# Walking a Minibinder Along a Strand-and-Loop Surface

The target is a DUF3000 family protein from *Cutibacterium*, possibly one domain of it. The binder is a 67-residue helical minibinder. Every structure and outcome below comes from computation, not the bench, and any of it could be mistaken.

Target sequence: MYPVDFEELRSRILKYSWSSKLEVREIPAPTRISPFSVAIEGSVIIKGDELGSGRLILLHNPSGSEAWRGTSRFVAMIRAEVDPSMASDPLVGNVAWSWLTDSLDTHHALRHAEAGTVTSVVSRPFGQLAADPESNHIEVRASWTPTFSTAEDVDSHAESWSDLCLLSCGVSPIPDEITAISPRRAKLA

Starting design: SIIREIFEKLSEKQLEIIYRFTDNQLSRLLQGKDEDDLTEEEREEIFELSAEVFLDAESVLDKIRSQ

Here is the predicted structure of the unmutated complex.
């Protein structure tokens, strides 16, 4: 079986039908990491307000990479403003990481070698600055090695990144029409 | 890569610190200003370096921890 052509994967990512809550554009991809790459940036928009943003990179090296344990690597980088209680919650890292891994599982995105960090930033002004707003946000930085049998397999990873962006901003990724075909409605064979 | 070669000489603890860098920390280290103040060209440069630093640190940490 021949490996999936990177240009098919790239084209499919760029033409993916994203959630109406996520505005996506292609951005210049890193050029020094691998011979082939594509990058996108998404902004989470609810009722005209931007709640956060994310970037997704697909890297490809036909020679493979020992560190990736494969020939391709996804990198996701998400920044989202969150409630102060969430930013200070000692479990926020576990929760945010589970958003990624649960979504990859839900969409059947075959992959391995997941790695990353979740960073909480809390800033409280004092003294002459006490009237200034607090800052509460998380940054999720993750990478994983996908397994592609066909170019269509990229869709599950793209949807999982979209879910992570939305969930990081406190927005449900479940679209209204999914109830017609969702696993909770469908009788399992 | 020059970054990969530098990282291979660092301790595991130093790499763990680097692996956790945020984009704003990189922006301040490399451009002397907050991420929000970057020009589009500077944002692109910081994005490429952020991805490269993250993956190179990850790669070297993986190598150290696999031995």
């Amino acid at each position: 079986m021949y490996p999936v052509d990177f240009e098919e994967l790239r084209s499919r990512i760029l033409k993916y039908s994203w959630s109406s809550k996520l505005e996506v554009r292609e951005i210049p991809a890193p050029t020094r990491i691998s011979p082939f790459s594509v990058a996108i940036e998404g902004s989470v928009i609810i009722k005209g307000d931007e709640l956060g943003s994310g970037r997704l990179i697909l890297l490809h090296n036909p020679s493979g990479s020992e560190a990736w344990r494969g020939t391709s690597r996804f990198v996701a980088m998400i920044r989202a403003e969150v409630d102060p209680s969430m930013a200070s919650d000692p479990l926020v890292g576990n929760v945010a990481w589970s958003w990624l891994t649960d979504s990859l599982d839900t969409h059947h995105a075959l992959r391995h070698a997941e790695a990353g960090t979740v960073t909480s930033v809390v800033s409280r002004p004092f003294g002459q600055l006490a009237a200034d707003p607090e800052s509460n946000h998380i940054e999720v930085r993750a990478s994983w090695t996908p397994t592609f049998s066909t170019a269509e397999d990229v869709d599950s990873h793209a949807e999982s990144w979209s879910d992570l962006c939305l969930l990081s901003c406190g927005v449900s990724p479940i679209p209204d029409e999914i109830t017609a075909i969702s696993p909770r409605r469908a009788k399992l064979a | 890569s020059i970054i990969r070669e530098i990282f291979e000489k660092l301790s595991e603890k130093q790499l763990e610190i680097i692996y956790r860098f945020t984009d704003n920390q990189l922006s301040r280290l490399l451009q002397g200003k907050d991420e929000d103040d970057l020009t589009e060209e500077e944002r692109e440069e910081i994005f490429e370096l952020s991805a490269e630093v993250f993956l190179d640190a990850e790669s070297v940490l993986d190598k150290i921890r696999s031995q």

Helix 4 of the binder lies over a target loop and neighboring strands. Near its start, the binder's Phe47 packs on the target's Ile27, Pro30, Ala39, Arg55 and Ile57. One residue along, the binder's Glu48 forms a salt bridge with the target's Arg32 and hydrogen-bonds to the loop backbone. Farther down, the binder's Phe54 and Leu55 cover the target's Val75, while Glu58 and Asp62 pair with the target's Arg73 and Arg69. The end of helix 2 and the loop after it, Tyr19 to Thr22, touch a second patch around the target's Gly116, Thr117, Glu139 and Arg141.

Each step mutates the incumbent, the best design so far. Try to guess each outcome before reading it.

## Step 1: Arg43 to Trp and Glu52 to Phe

Both positions are on the binder's helix 4. Arg43 forms a salt bridge with the target's Glu41 but also sits near the like-charged Arg55 of the target. Glu52 forms a salt bridge with the target's Arg32 and packs on its Ile33. The mutations replace both charged side chains with aromatic ones.

The pair is predicted to bind far worse, so the starting design remains the incumbent. The model finds no placement it trusts, which leaves no new contacts to read. Losing two charges that had partners may contribute, but the pair cannot be separated here.

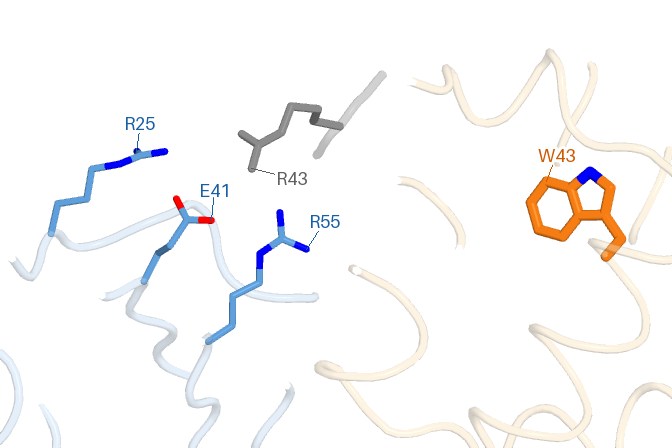
Arg43 to Trp, laid onto the earlier design's pose, with the target's Arg25, Glu41 and Arg55; the old side chain is gray, the new one orange and the target's residues blue. Each close-up shows one of several predicted models, with close polar atoms joined by dashes; only those that persist from model to model count as bonds in the text.

## Step 2: Asp23 to Gln, Glu35 to Lys and Glu48 to Ile

Asp23, at the start of the binder's helix 3, forms a salt bridge with the target's Arg55. Glu35, in a loop, only grazes the target's Arg79. Glu48, on helix 4, holds the target's Arg32 by a salt bridge and hydrogen-bonds to Thr31 and to the backbone of both residues.

In silico, the triple mutant underperforms the incumbent by a wide margin, and the starting design stays. Again no reliable pose emerges. All three mutations remove negative charge facing target arginines, a plausible shared weakness, though no single one can be blamed.

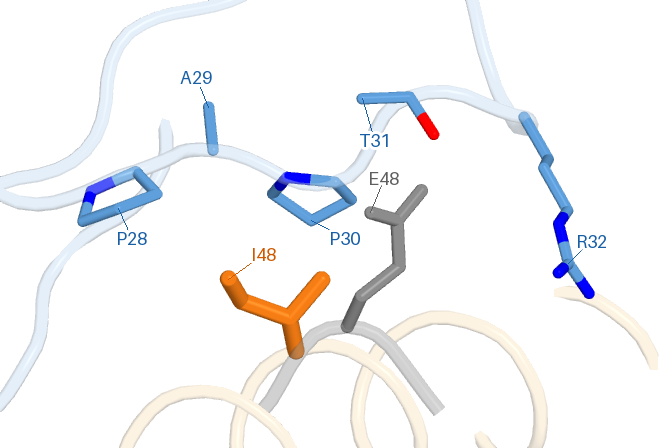
Glu48 to Ile, with the target's Pro28, Ala29, Pro30, Thr31 and Arg32.

## Step 3: Ala51 to Pro and Ser66 to Gly

Ala51 lies within helix 4 and lightly touches the target's Pro30, Ile33, Ile57 and Met77. Ser66, near the end of the same helix, grazes the target's Arg69.

A large predicted loss follows, and the incumbent is unchanged. The computed complex has no dependable pose. Proline is a poor fit inside a helix, so Ala51 to Pro may well disturb the binder's main contact surface, but the glycine came along with it.

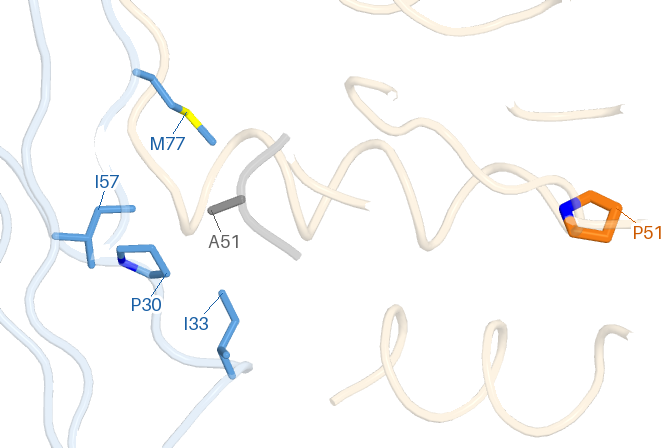
Ala51 to Pro, laid onto the earlier design's pose, with the target's Pro30, Ile33, Ile57 and Met77.

## Step 4: Arg20 to Asn, Phe21 to Met and Asp37 to Glu

Arg20, at the end of the binder's helix 2, grazes the target's Thr117 and Thr119. Phe21, in the next loop, uses its backbone to hydrogen-bond to the target's Arg141. Asp37, in another loop, has no steady contact with the target.

This combination is predicted to bind better and becomes the incumbent. Asn20 now hydrogen-bonds to the target's Thr117, and its backbone to Thr119. Met21 keeps the backbone bond to Arg141, and Glu37 still touches nothing steadily. Elsewhere, the binder's Glu45 gains a salt bridge with the target's Arg32, while Asp23 trades its bridge to Arg55 for contacts with Glu139 and Arg141. A small polar side chain probably suits the threonines, but the credit is shared.

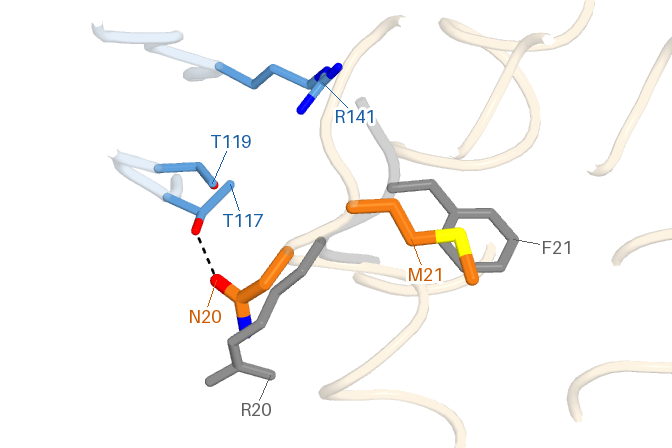
Arg20 to Asn and Phe21 to Met, with the target's Thr117, Thr119 and Arg141.

## Step 5: Glu58 to Ser and Asp62 to Arg

Both residues sit toward the end of helix 4. Glu58 forms a salt bridge with the target's Arg73, hydrogen-bonds to its Ser143 and packs on its Ala115. Asp62 forms a salt bridge with the target's Arg69.

The calculation disfavors the change, and the incumbent from step 4 is kept. Ser58 merely grazes Ala115. Arg62 hydrogen-bonds to the backbone of the target's Ala67 but now sits near the like-charged Arg73. The likely reason is charge: two acids facing target arginines are gone, and a positive charge has been added.

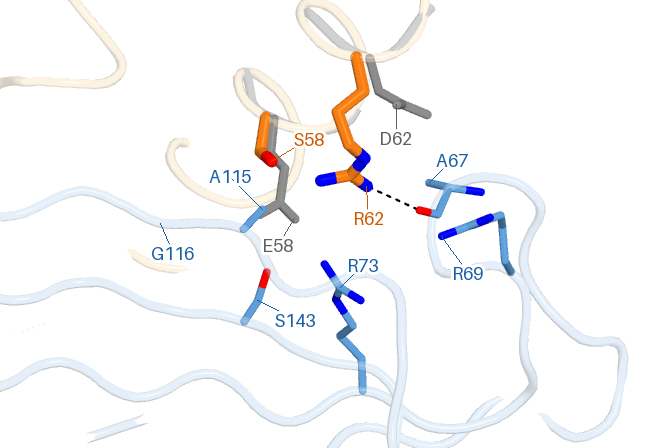
Glu58 to Ser and Asp62 to Arg, with the target's Ala67, Arg69, Arg73, Ala115, Gly116 and Ser143.

## Step 6: Asp23 to Glu and Glu44 to Arg

In the incumbent, the binder's Asp23 forms a salt bridge with the target's Arg141 and a backbone hydrogen bond to Glu139, whose like charge is close by. Glu44, on helix 4, packs on the target's Pro28.

The prediction barely moves, so the incumbent stays. Glu23 keeps the backbone bond and pairs with the target's Arg55 instead of Arg141. Arg44 packs on Pro28 much as Glu44 did. One salt bridge replacing another fits a level result.

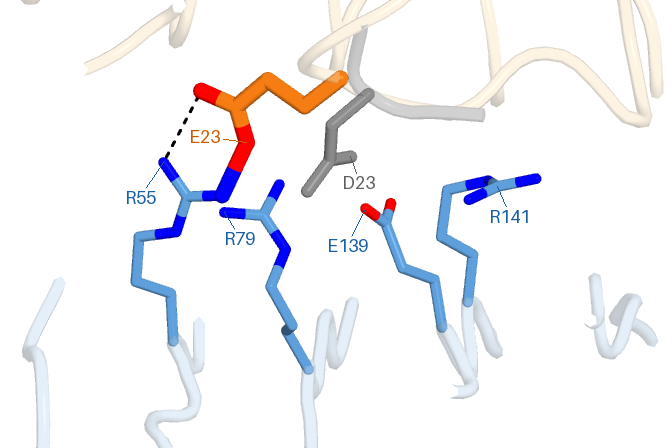
Asp23 to Glu, with the target's Arg55, Arg79, Glu139 and Arg141.

## Step 7: Glu48 to Tyr

Here Glu48 changes alone. In the incumbent it packs on the target's Pro30 and Arg32, forms a salt bridge with Arg32, and hydrogen-bonds to the backbone of Thr31 and Arg32.

This single mutation is expected to hurt badly, and the incumbent holds. Tyr48 packs on the target's Pro28, Ala29 and Pro30, but the hydrogen bonds and salt bridge vanish, as does the neighboring Glu45 bridge to Arg32. Packing by an uncharged ring apparently does not make up for the lost charge pairing.

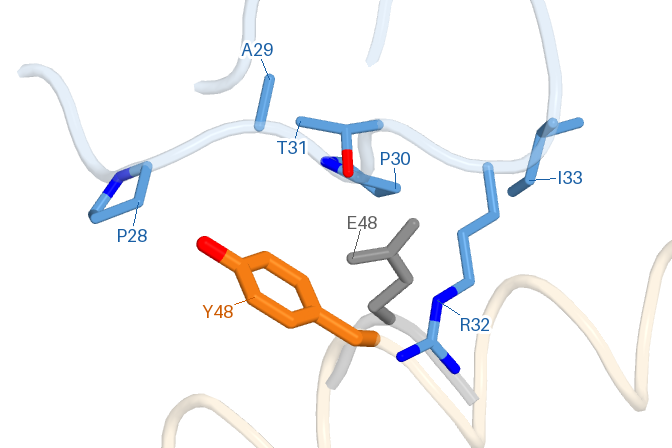
Glu48 to Tyr, with the target's Pro28, Ala29, Pro30, Thr31, Arg32 and Ile33.

## Step 8: Glu52 to Phe

Glu52 is also tested alone. In the incumbent, this helix 4 residue packs on the target's Ile33.

The outcome is a large predicted loss, with no change of incumbent. The model cannot settle on a believable pose. Greasy contact with an isoleucine might seem to invite a phenylalanine, but the ring is bulkier than glutamate and lacks its charge; either difference could matter.

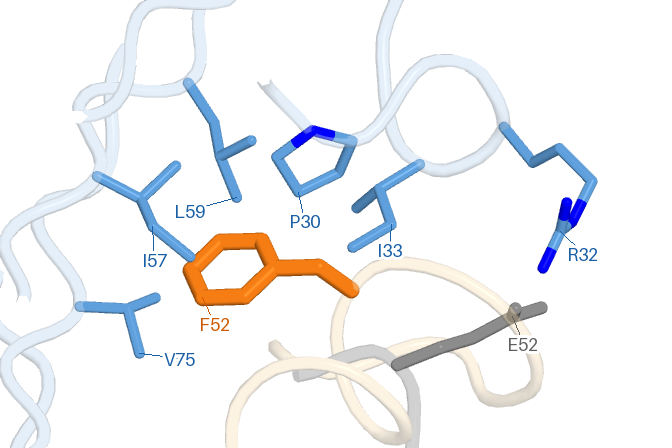
Glu52 to Phe, laid onto the earlier design's pose, with the target's Pro30, Arg32, Ile33, Ile57, Leu59 and Val75.

## Step 9: Glu45 to Asp, Leu55 to Gln and Ser59 to Asn

All three residues are on helix 4. Glu45 forms a salt bridge with the target's Arg32, Leu55 packs on the target's Ile33 and Val75, and Ser59 grazes its Ala67.

The incumbent survives easily, as the trio ranks far below it in the calculation. No trustworthy pose is available to show what replaces the old contacts. Polar Gln55 is a poor match for two greasy target residues, which may be part of the problem.

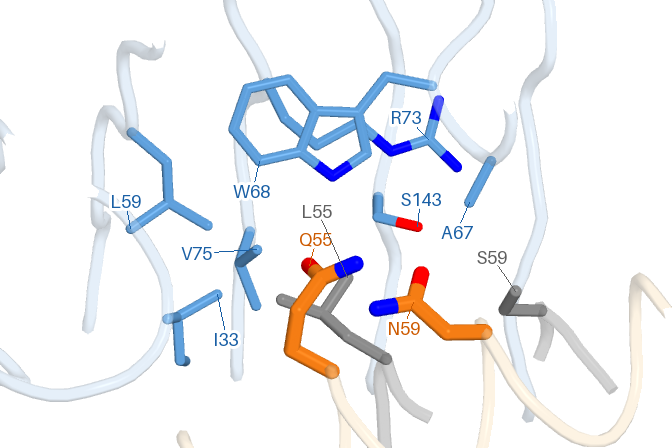
Leu55 to Gln and Ser59 to Asn, with the target's Ile33, Leu59, Ala67, Trp68, Arg73, Val75 and Ser143.

## Step 10: Ser50 to Thr

Ser50 sits mid-helix 4 and just brushes the target's Met77. Threonine adds one methyl group.

This small mutation is favored by the calculation, and the design carrying it is the new incumbent. Thr50 now packs on Met77, although the binder's Asn20 loses its hydrogen bond to the target's Thr117. The extra greasy surface against methionine is the likely benefit.

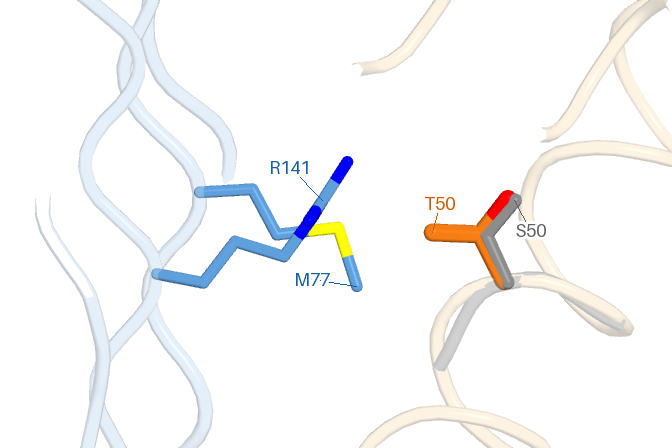
Ser50 to Thr, with the target's Met77 and Arg141.

## Step 11: Asp23 to Leu, Leu49 to Glu and Leu55 to Arg

Asp23 keeps its mixed surroundings: a salt bridge with the target's Arg141 and a like charge at Glu139. Leu49, on helix 4, grazes the target's Arg32. Leu55 packs on the target's Ile33 and Val75.

Together the mutations are predicted to bind far worse, and the incumbent does not change. No pose is firm enough to interpret. A charged Arg55 facing greasy residues is one suspect among three.

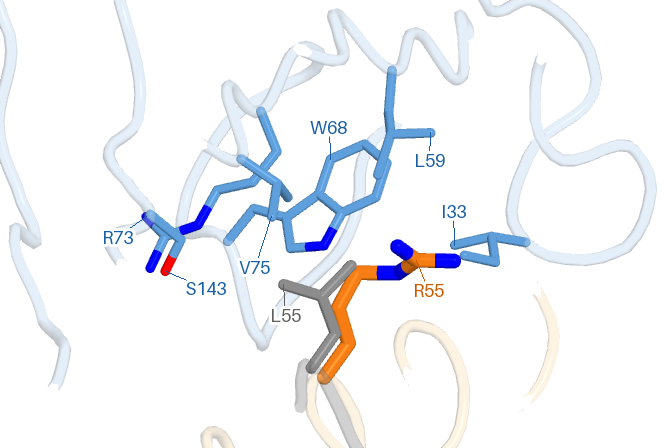
Leu55 to Arg, laid onto the earlier design's pose, with the target's Ile33, Leu59, Trp68, Arg73, Val75 and Ser143.

## Step 12: Arg43 to Leu, Glu48 to Asp and Asp62 to Glu

Arg43 no longer has a steady target contact. Glu48 still grips the target's Thr31 and Arg32, and Asp62 still pairs with its Arg69. Two of these mutations merely change the length of an acid.

Even so, the set underperforms heavily in silico, and the incumbent remains. Asp48 keeps the salt bridge and most of the hydrogen bonding, Glu62 keeps its salt bridge, and Leu43 touches nothing steadily. The binder's Glu45 does lose its bridge to the target's Arg32, but the contacts do not fully explain so large a drop.

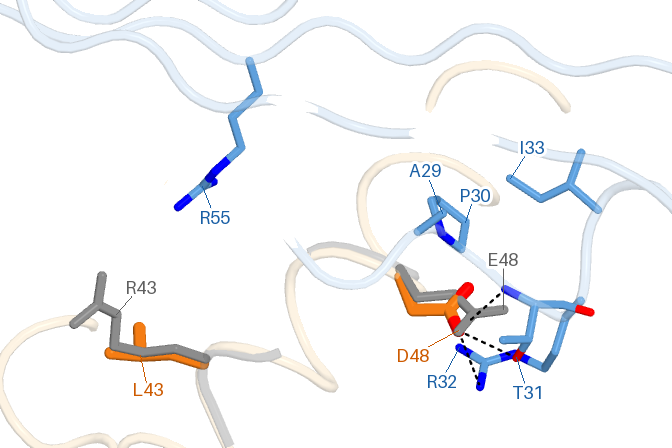
Glu48 to Asp and Arg43 to Leu, with the target's Ala29, Pro30, Thr31, Arg32, Ile33 and Arg55.

## Step 13: Leu26 to Asn and Leu49 to Met

Leu26, on helix 3, grazes the target's Arg141. Leu49, on helix 4, grazes its Arg32.

The result is a predicted loss, and the incumbent is retained. Asn26 and Met49 graze the same residues as before. The binder's Asn20 and Asp23 even gain contacts, with the target's Thr117 and Arg55, while Phe54 stops packing on Gly116. These contacts do not account for the loss.

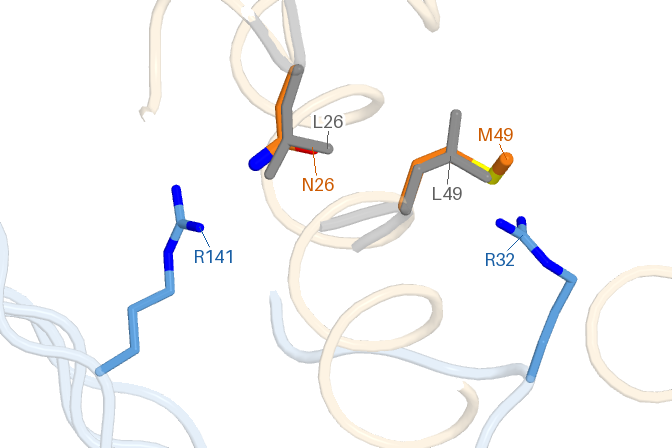
Leu26 to Asn and Leu49 to Met, with the target's Arg32 and Arg141.

## Step 14: Asp23 to Ser and Ile46 to Phe

Asp23 still pairs with the target's Arg141 while sitting close to the like-charged Glu139. Ile46, on helix 4, has no steady target contact.

The double mutant outperforms the incumbent in silico and takes its place. Ser23 keeps the backbone hydrogen bond to Glu139 but gives up the salt bridge. Phe46 still makes no steady contact. Relief from the like charge at Glu139 may help, though Phe46 could also contribute from within the binder.

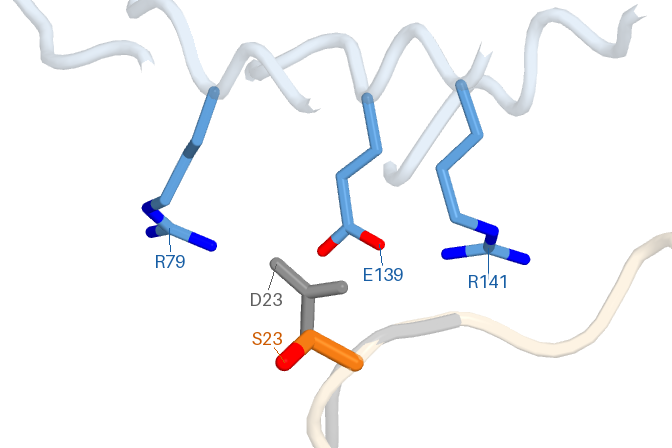
Asp23 to Ser, with the target's Arg79, Glu139 and Arg141.

## Step 15: Glu48 to Ala

Glu48 again changes alone, now in the newest incumbent, where it bonds to the target's Thr31 and Arg32 and packs on Pro30.

The calculation strongly disfavors alanine, so the incumbent stands. Ala48 packs only on Pro30. The salt bridge and hydrogen bonds are gone, as is the binder's Glu45 bridge to Arg32. Alanine has no charge or polar group with which to replace them.

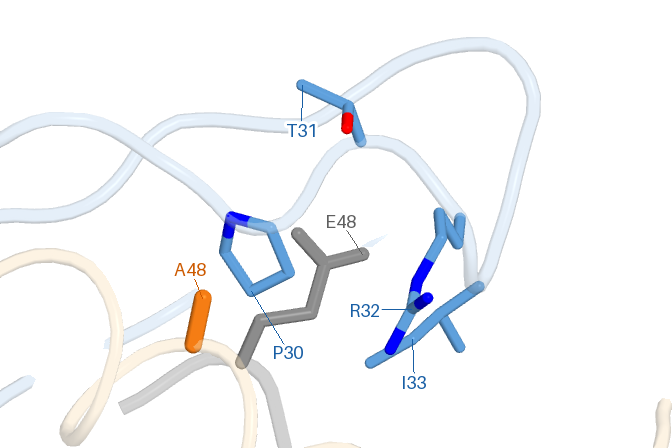
Glu48 to Ala, with the target's Pro30, Thr31, Arg32 and Ile33.

## Step 16: Phe47 to Arg and Leu55 to Phe

Phe47 packs on the target's Ile27, Pro30, Ala39, Arg55, Ile57 and Met77. Leu55 packs on its Ile33 and Val75.

This pair is expected to hurt severely, leaving the incumbent in place. The model offers no convincing pose. Arg47 would put a positive charge in a largely greasy site that includes the target's Arg55, a likely but unisolated cause.

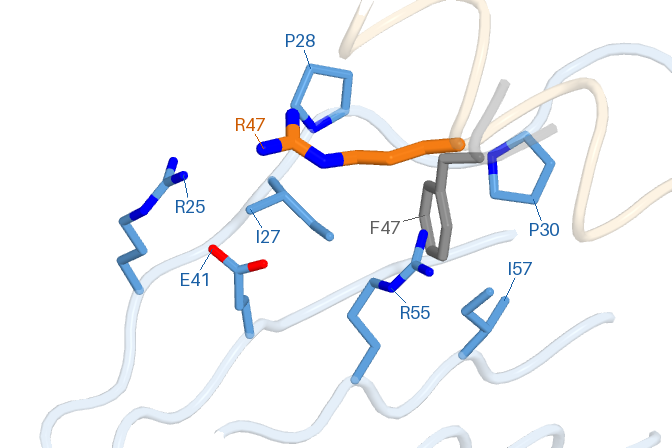
Phe47 to Arg, with the target's Arg25, Ile27, Pro28, Pro30, Glu41, Arg55 and Ile57.

## The final design

The best design is the one from step 14. It carries Arg20 to Asn, Phe21 to Met, Asp23 to Ser, Asp37 to Glu, Ile46 to Phe and Ser50 to Thr, and is predicted to bind far better than the start.

Final design: SIIREIFEKLSEKQLEIIYNMTSNQLSRLLQGKDEDELTEEEREEFFELTAEVFLDAESVLDKIRSQ

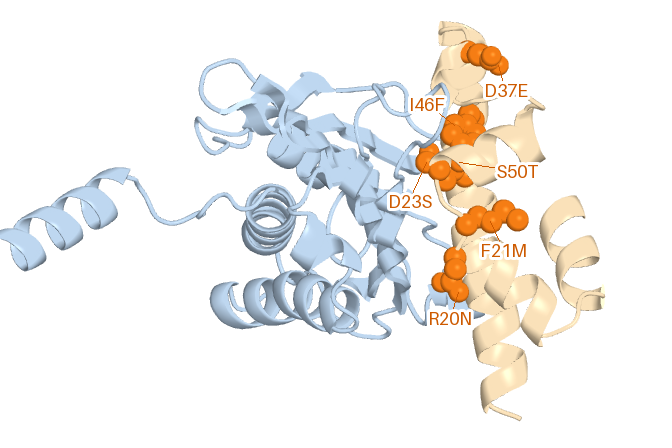
The whole final complex, with the target pale blue, the binder pale orange and the side chains that differ from the start shown as orange spheres.

## What this target wants from a binder

The predictions favor a helix that combines acids for the target's arginines with greasy side chains for the surface between them. Glu48 is the clearest case: tyrosine and alanine each fail alone, so an acid that reaches the target's Thr31 and Arg32 looks important. Aspartate also failed, but only in company, so the need for glutamate's exact length is unproven. At position 52, keep glutamate rather than phenylalanine, which fails even alone.

Phe47 and Leu55 appear to carry the greasy contacts. Every replacement tried there did badly, but always alongside other mutations, so the advice to keep them is sensible rather than settled. Threonine at position 50, tested alone, is favored for its packing on the target's Met77. Acids at 58 and 62 suit the target's Arg73 and Arg69; avoid adding positive charge there.

Around the second patch, the predictions favor small polar residues at 20 and 23, near the target's threonines and Glu139, though both arrived with other mutations. Finally, be wary of proline within helix 4, and of assuming that preserved contacts guarantee a preserved prediction.